User: The target is a helix-hairpin-helix domain-containing protein from Phenylobacterium.

Target sequence: MDLNTASVESMAKLVGLDRAYDLLLWRPYLDWSELGAVPGFGPALIAKLKTAGARIKLPGDPRTFCDQLNLPR

Starting nanobody, numbered sequentially along the chain: EVQLVESGGGVVQPGGSLRLSCAASGSLSSIRMLYWYRQAAGIERELIATINRKGRTLYVDSVKGRFTISRDNSENTMYLQMNSLRAEDTGLYYCAALKILRGIIFVYWGQGTLVTVSS

This is the structural model for those sequences.
Amino acid sequence: MDLNTASVESMAKLVGLDRAYDLLLWRPYLDWSELGAVPGFGPALIAKLKTAGARIKLPGDPRTFCDQLNLPR
Amino acid sequence: EVQLVESGGGVVQPGGSLRLSCAASGSLSSIRMLYWYRQAAGIERELIATINRKGRTLYVDSVKGRFTISRDNSENTMYLQMNSLRAEDTGLYYCAALKILRGIIFVYWGQGTLVTVSS
């Protein structure tokens, strides 16, 4: 499961619905340290995600995130 | 509010190097992502590099291996080291800062610093 592209439903199975929406709102993630800024995401929950096989896949091109952030390409 | 000021632009020969600076008012630790953009005459501003709070970087293909983005939180400054410069690198270079607060995205822009690579 890629934290940058997974469905809210898929994420909710691991963290619950409220936290899944917080994950959606705080996209994009460039590394695991950025999850510490998401409300309710402490080390234990982050470790649970890693153990469950969650990943942060980086695109080869940073412009992939521009539309989501309303930034110029 | 964050204010950004770029500096370090100038005229350089092809194959040369420049280091651009982006000085921020206030702490960069509140800034989630920092960006370098450039704009050549007659075209739209384009993203070239980004760096997050922990130093993770991404680059567009046209600058990979030649440009290095970095940040120094103790100096509230981001840098762009540009090596092996080419005529097509000529343009106005901007930094931008992204802050997310309670689900709201704030983007702050500098006014730009000019880089001219003259053959």

The structures and all effects on binding come from computational predictions, not measurements.

What happens with Y35D in CDR1, L58Y in CDR2 and V107I in CDR3?

Expert: Predicted affinity decreases sharply, so the starting design remains the current lead. Binder Y35 and V107 originally rest against target L71, and binder L58 against target L58 and P62. The variant cannot be placed reliably. A charge beside a leucine may be costly, but no mutation is isolated.

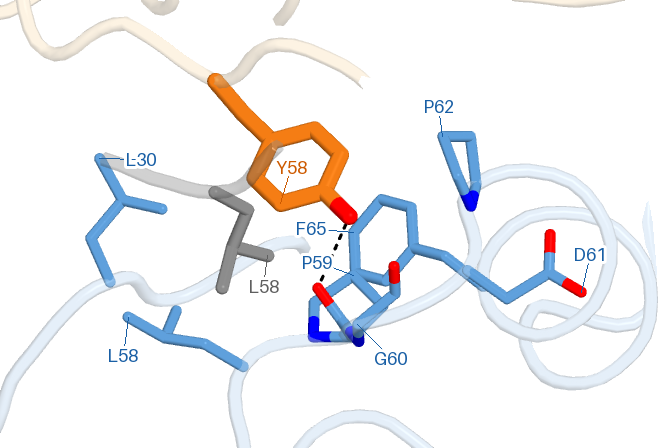
Binder L58Y near target L30, L58, P62 and F65, with the old side chain gray, the new one orange and target residues blue. The close-ups each come from a single predicted structure, whose polar contacts are dashed; the text counts only contacts that most of the models share.

User: What about R102G in CDR3?

Expert: Predicted affinity is essentially unchanged, and the mutation is not kept. Neither arginine nor glycine makes a lasting contact with the target here. Binder M33 loses touch with target P28, at no evident cost.

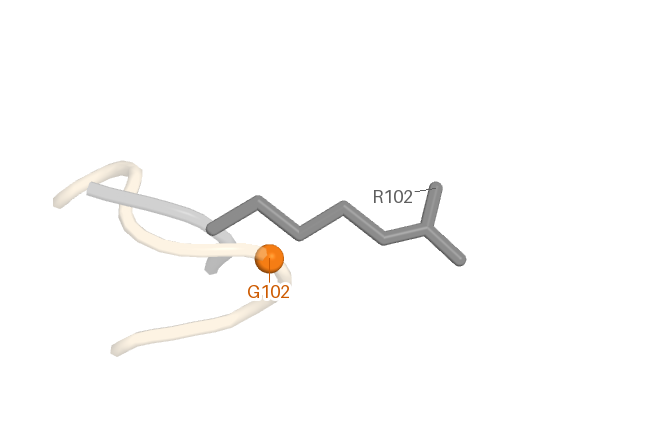
Binder R102G, with no target residue close enough to draw.

User: And N52S and R56G in CDR2, with I100L in CDR3?

Expert: The predicted effect is neutral, so the current lead stands. Binder N52 hydrogen-bonds to target D31 and E34, whereas serine keeps only the E34 bond. R56G gives up packing against target L30 and L58. Meanwhile, binder L100 settles against target L25 and W26, where isoleucine only grazes W26, so gains may offset losses.

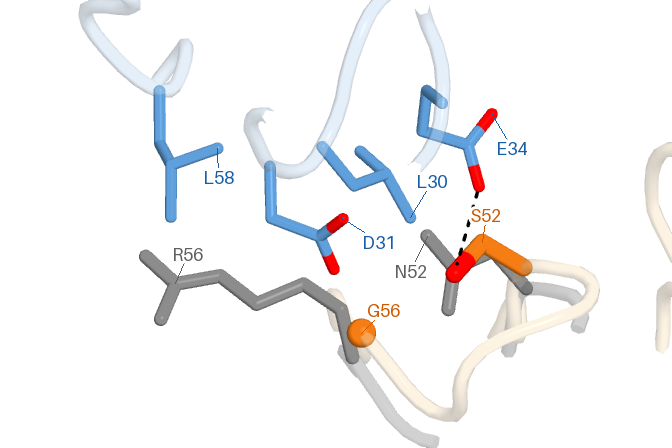
Binder N52S and R56G beside target L30, D31, E34 and L58.

User: How does R32Y in CDR1 fare with N52R and R53M in CDR2?

Expert: The predicted effect is strongly negative, and the variant, which has no dependable pose, is dropped. In the current lead, binder R32 forms a salt bridge with target E34 and hydrogen-bonds to the backbone of target W26 and P28. Binder N52 also bonds to E34, while R53 only brushes target A37. Tyrosine cannot supply the salt bridge and arginine may crowd position 52, though their shares are unknown.

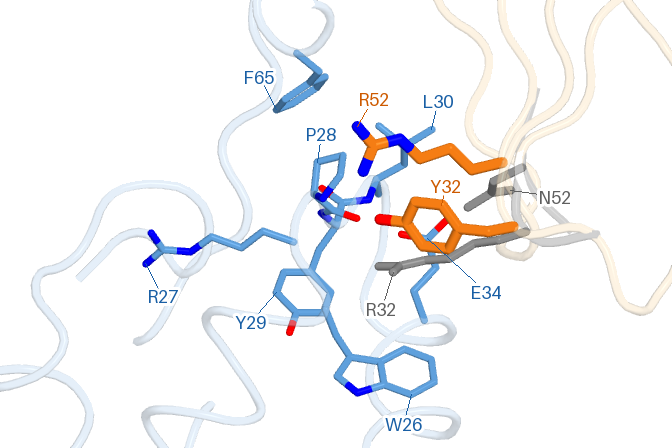
Binder N52R and R32Y, laid onto the earlier pose, near target W26, P28, L30 and E34.

User: What does I105R in CDR3 do?

Expert: Predicted affinity increases, and this variant becomes the current lead. Isoleucine contacts only target L69. Arginine keeps that contact, lies against target L25 and hydrogen-bonds to the backbone of target L24, L25 and Q68. It probably suits the site because its long stem can cover leucines while its tip reaches backbone carbonyls. Binder I100 also gains contact with target L25, while binder R56 loses target L58.

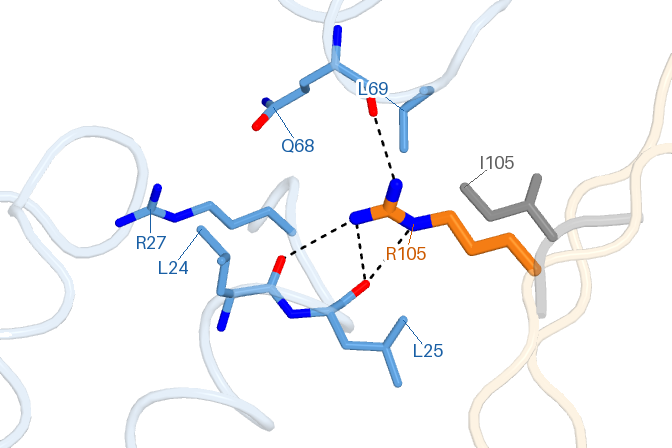
Binder I105R among target L24, L25, R27, Q68 and L69.

User: What about R32Y with the CDR2 mutations L58F and Y59F?

Expert: Predicted affinity decreases greatly, and none is kept. No reliable pose emerges to show new contacts. Binder Y59 only skims target G60 and P62, so losing the R32 salt bridge or enlarging the packed binder L58 seems a likelier cause. Both R32Y variants fare badly, but neither isolates it.

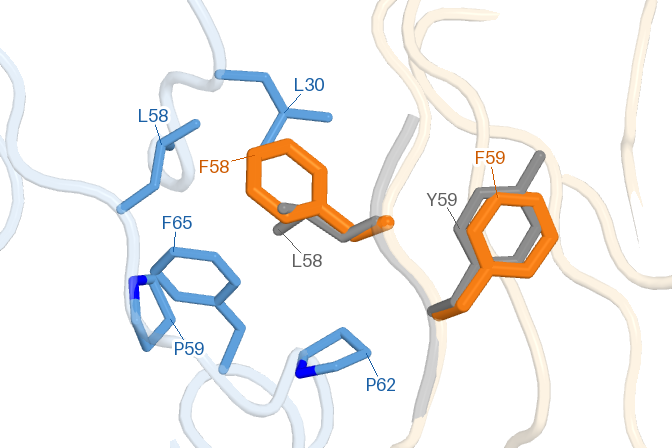
Binder L58F and Y59F, laid onto the earlier pose, near target L58, P59, P62 and F65.

User: And I100M alone?

Expert: Predicted affinity holds steady, leaving the current lead in place. Isoleucine touches target L25 and W26, methionine only W26. A few other contacts disappear without apparent penalty, including binder L98 against target L69 and the bond from binder R105 to target L24.

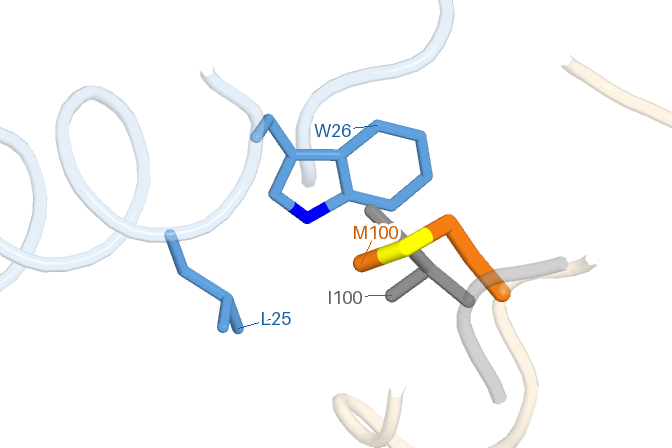
Binder I100M beside target L25 and W26.

User: What does R56S do?

Expert: Its predicted effect is neutral, and it is not adopted here. Like arginine, serine lies against target L30, and it adds a hydrogen bond to target D31. A long, positive side chain appears unnecessary at this position.

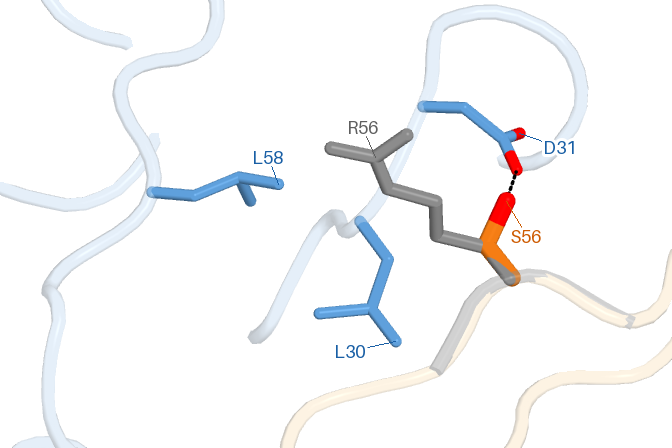
Binder R56S near target L30, D31 and L58.

User: What if M33F in CDR1 is combined with R56S and I100M?

Expert: Predicted affinity increases greatly, and all three enter the current lead. Binder M33 touches only target L30, whereas F33 spreads across target P28, L30 and E34. Binder S56 trades packing on target L30 for a bond to D31, and M100 keeps target W26 but not L25. Elsewhere, binder L58 gains target F65, and R105 loses its bond to target L24.

A broad aromatic ring plausibly covers the proline and leucine patch better. Since the other two mutations are neutral alone, F33 is a tempting explanation, but the three may depend on one another.

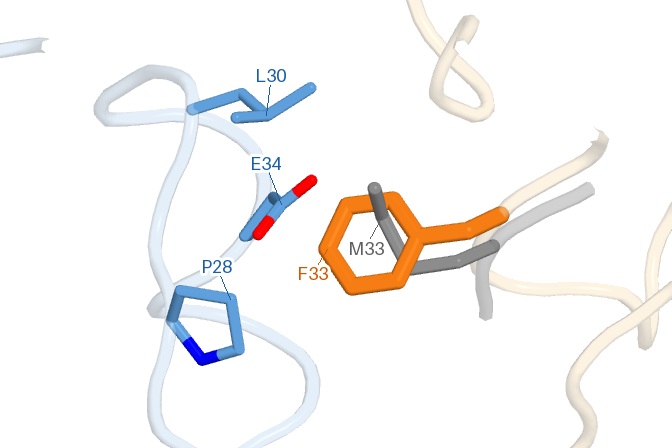
Binder M33F against target P28, L30 and E34.

User: What happens on reverting position 100 with M100I?

Expert: The predicted effect is strongly negative, so methionine stays. Both residues lie against target W26, and the contacts do not explain the difference. Because the opposite swap is neutral in the earlier design, methionine's value seems to depend on binder F33, S56 or both.

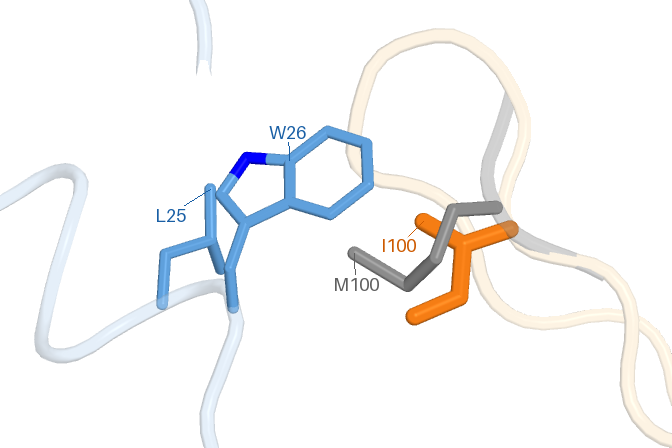
Binder M100I beside target L25 and W26.

User: How about F33I, R105D and V107I?

Expert: Predicted affinity decreases steeply, and the variant is discarded without a trustworthy pose. It removes the ring covering target P28 and L30, along with the arginine now bonded to the backbone of target L25 and R27, and enlarges the valine beside target L71. Aspartate cannot donate hydrogen bonds to carbonyls, which may contribute to the loss.

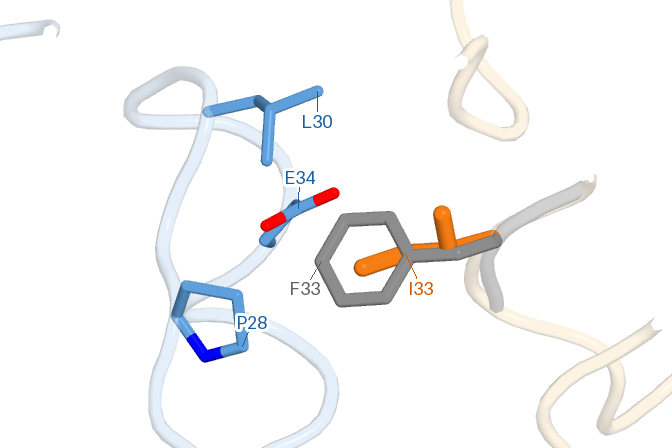
Binder F33I near target P28, L30 and E34.

User: And Y35W with the CDR2 mutations N52L and K54R?

Expert: The predicted effect is heavily negative, and the current lead stands. Binder W35 still meets target L71. Binder L52 shifts to target P28 and L58, without asparagine's bonds to D31 and E34. Where lysine rests on target D31 and S33, R54 touches L30 and forms a salt bridge with D31. However, binder R32 loses its bridge to target E34, and F33 loses target L30. Disruption of the polar network around E34 is a plausible cause.

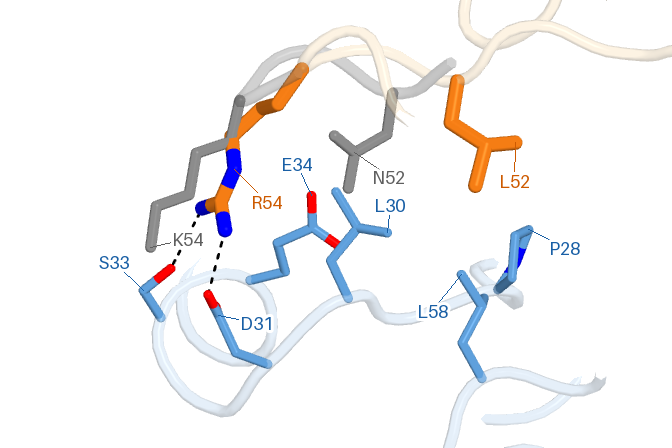
Binder N52L and K54R among target P28, L30, D31, S33, E34 and L58.

User: What does N52A do alone?

Expert: Predicted affinity decreases, so asparagine is retained. Alanine still touches target L30 but loses the packing on E34 and the hydrogen bonds to D31 and E34. This single change suggests that engaging the target's acidic pair matters.

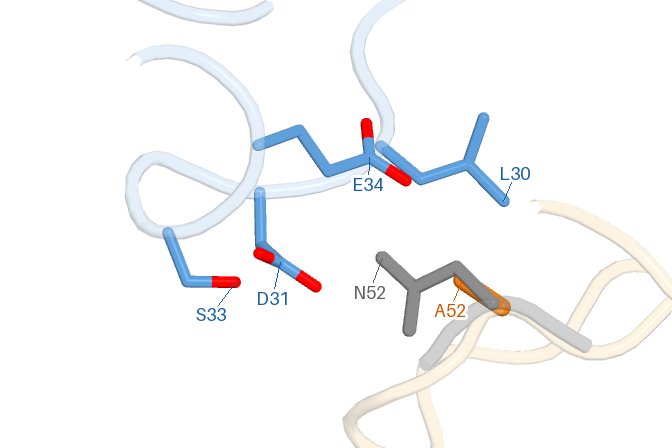
Binder N52A near target L30, D31, S33 and E34.

User: What about K54R, M100V and R105I?

Expert: The predicted effect is negative, and none carries forward. Binder R54 keeps target D31 but not S33, and V100 still meets target W26. Binder I105 retains target L69 but cannot make arginine's bonds to the backbone. That loss fits the earlier gain from I105R, although position 100 could also contribute.

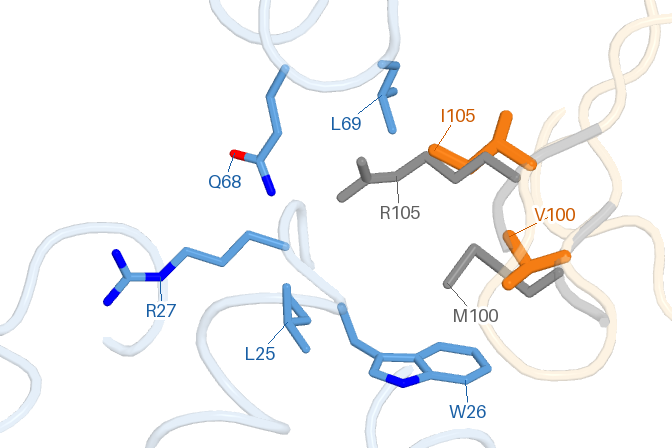
Binder R105I and M100V near target L25, W26, R27, Q68 and L69.

User: And R105W by itself?

Expert: Predicted affinity decreases, and arginine stays. Tryptophan lies against target W26 as well as L69, but the bonds to the backbone of target L25 and R27 vanish. Extra hydrophobic surface apparently does not make up for them.

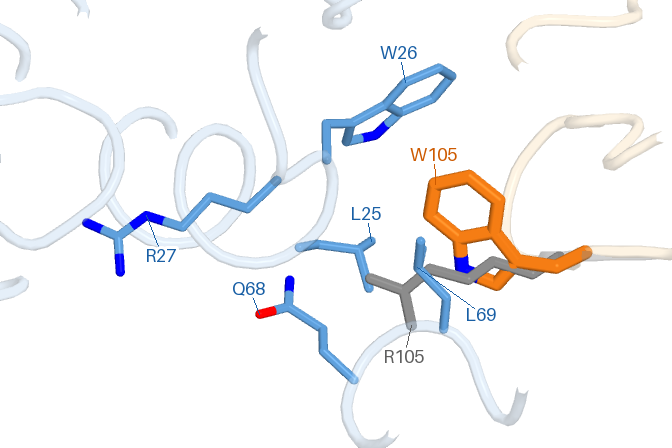
Binder R105W among target L25, W26, R27, Q68 and L69.

User: How does N52S fare on its own?

Expert: There is a large decrease in predicted affinity, so it is rejected. Serine keeps contact with target L30 but bonds to neither D31 nor E34. In the earlier neutral variant it still reaches E34, which may partly explain the contrast. The contacts do not show why it fares worse than alanine.

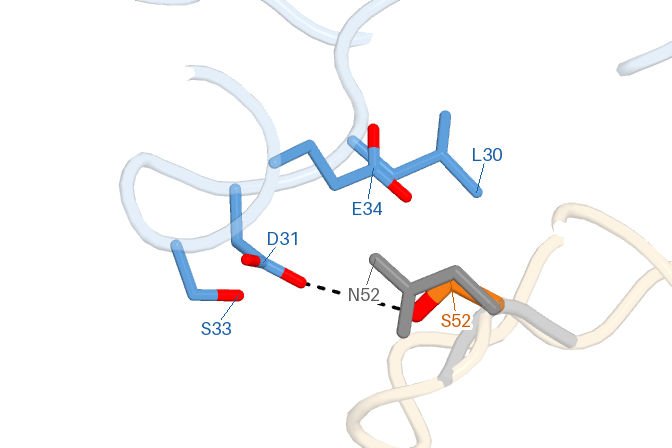
Binder N52S beside target L30, D31, S33 and E34.

User: What about N52R, L58D and Y59W?

Expert: The predicted effect is severely negative, with no credible pose, and the current lead is unchanged. Arginine replaces the compact hydrogen-bonding N52, and aspartate puts a charge where binder L58 meets the nonpolar target L58, P62 and F65. Tryptophan adds bulk where binder Y59 hardly reaches the target. Any of these could contribute.

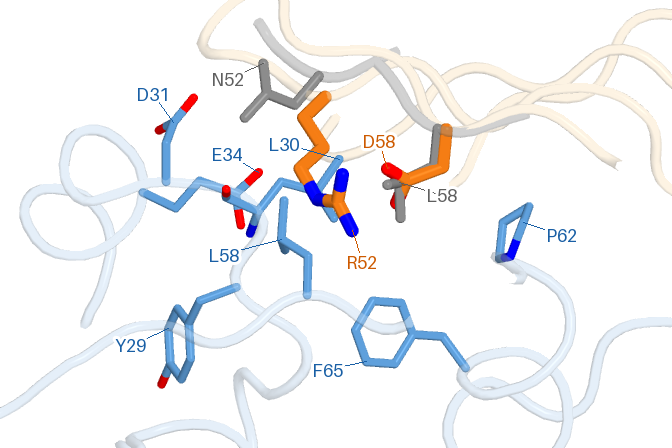
Binder N52R and L58D, laid onto the earlier pose, near target D31, E34, L58, P62 and F65.

User: And N52S with K54G and M100P?

Expert: Predicted affinity decreases, and the variant is set aside. Binder S52 bonds to target D31 but not E34, G54 largely gives up lysine's contacts with target D31 and S33, and P100 still meets target W26. The loss is milder than with N52S alone, perhaps because one hydrogen bond survives and binder S56 gains packing on target L30 and D31.

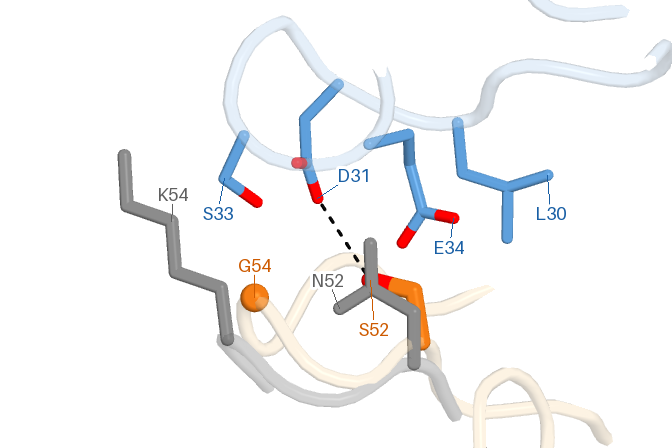
Binder N52S and K54G near target L30, D31, S33 and E34.

User: What happens with K54G plus L101P and R102G in CDR3?

Expert: The predicted effect is positive, and all three join the current lead. Binder G54 only grazes target D31 and S33, where lysine rests against them. Position 101 has no lasting contact before or after, and G102 just brushes target L25 and W26, where arginine makes no steady contact. Binder L98 gains target L71. These contacts explain little; proline and glycine may favor suitable loop shapes, but no single mutation can be credited.

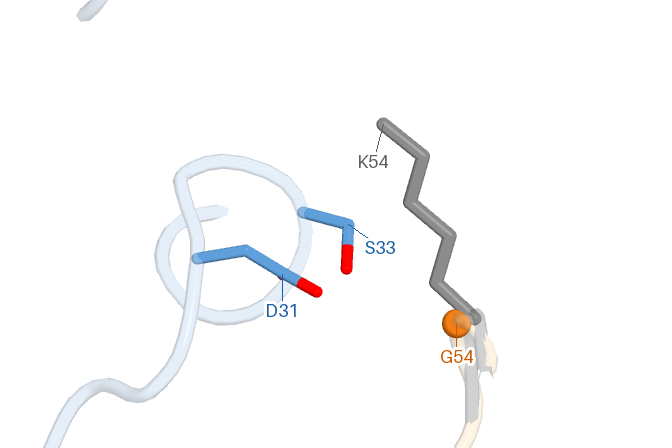
Binder K54G beside target D31 and S33.

User: Which design is best overall?

Expert: It is this last variant, which carries M33F, K54G, R56S, I100M, L101P, R102G and I105R. Its predicted affinity is far higher than the starting design's, and its interface is modelled with confidence.

Final sequence: EVQLVESGGGVVQPGGSLRLSCAASGSLSSIRFLYWYRQAAGIERELIATINRGGSTLYVDSVKGRFTISRDNSENTMYLQMNSLRAEDTGLYYCAALKMPGGIRFVYWGQGTLVTVSS

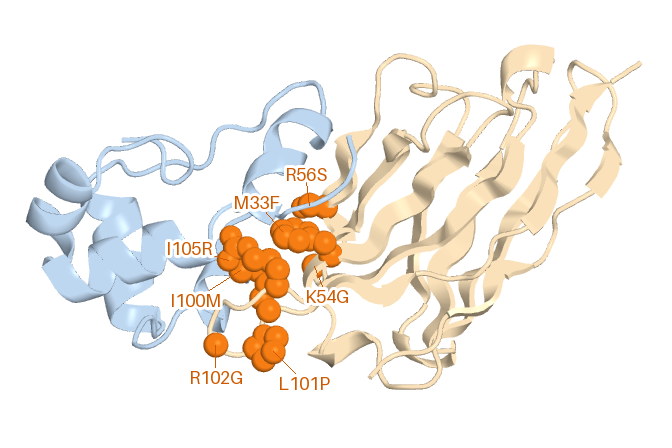
The final complex, with the target pale blue, the binder pale orange and side chains that differ from the start as orange spheres.

User: What does this target want from a binder?

Expert: The predictions favor well-fitted polar partners for target D31 and E34. Binder N52 bonds to both, S56 bonds to D31, and R32 forms a salt bridge with E34 while bonding to the target backbone. Beside them, the favored combination has an aromatic F33 over target P28 and L30 and a flexible M100 against target W26. At binder position 105, arginine is preferred, probably because it both covers target L69 and bonds to the backbone around L25, R27 and Q68.

The rest of the modelled interface is largely nonpolar. Binder Y35, L98 and V107 surround target L71, and binder L58 meets target L58 and P62. The binder's framework contributes Y37 and W109 at target P72, L47 and V60 at target P62 and R63, and a bond from K64 to the backbone of target G60, though no variant tests these positions.

The predictions argue against replacing binder N52, making position 105 hydrophobic, or returning to I100 once F33 and S56 are present. R32Y and aspartate at binder positions 35, 58 or 105 also look risky, although they appear only alongside other mutations. Binder positions 54, 56 and 102 need no positive charge, and small residues there are compatible with the highest predicted affinity.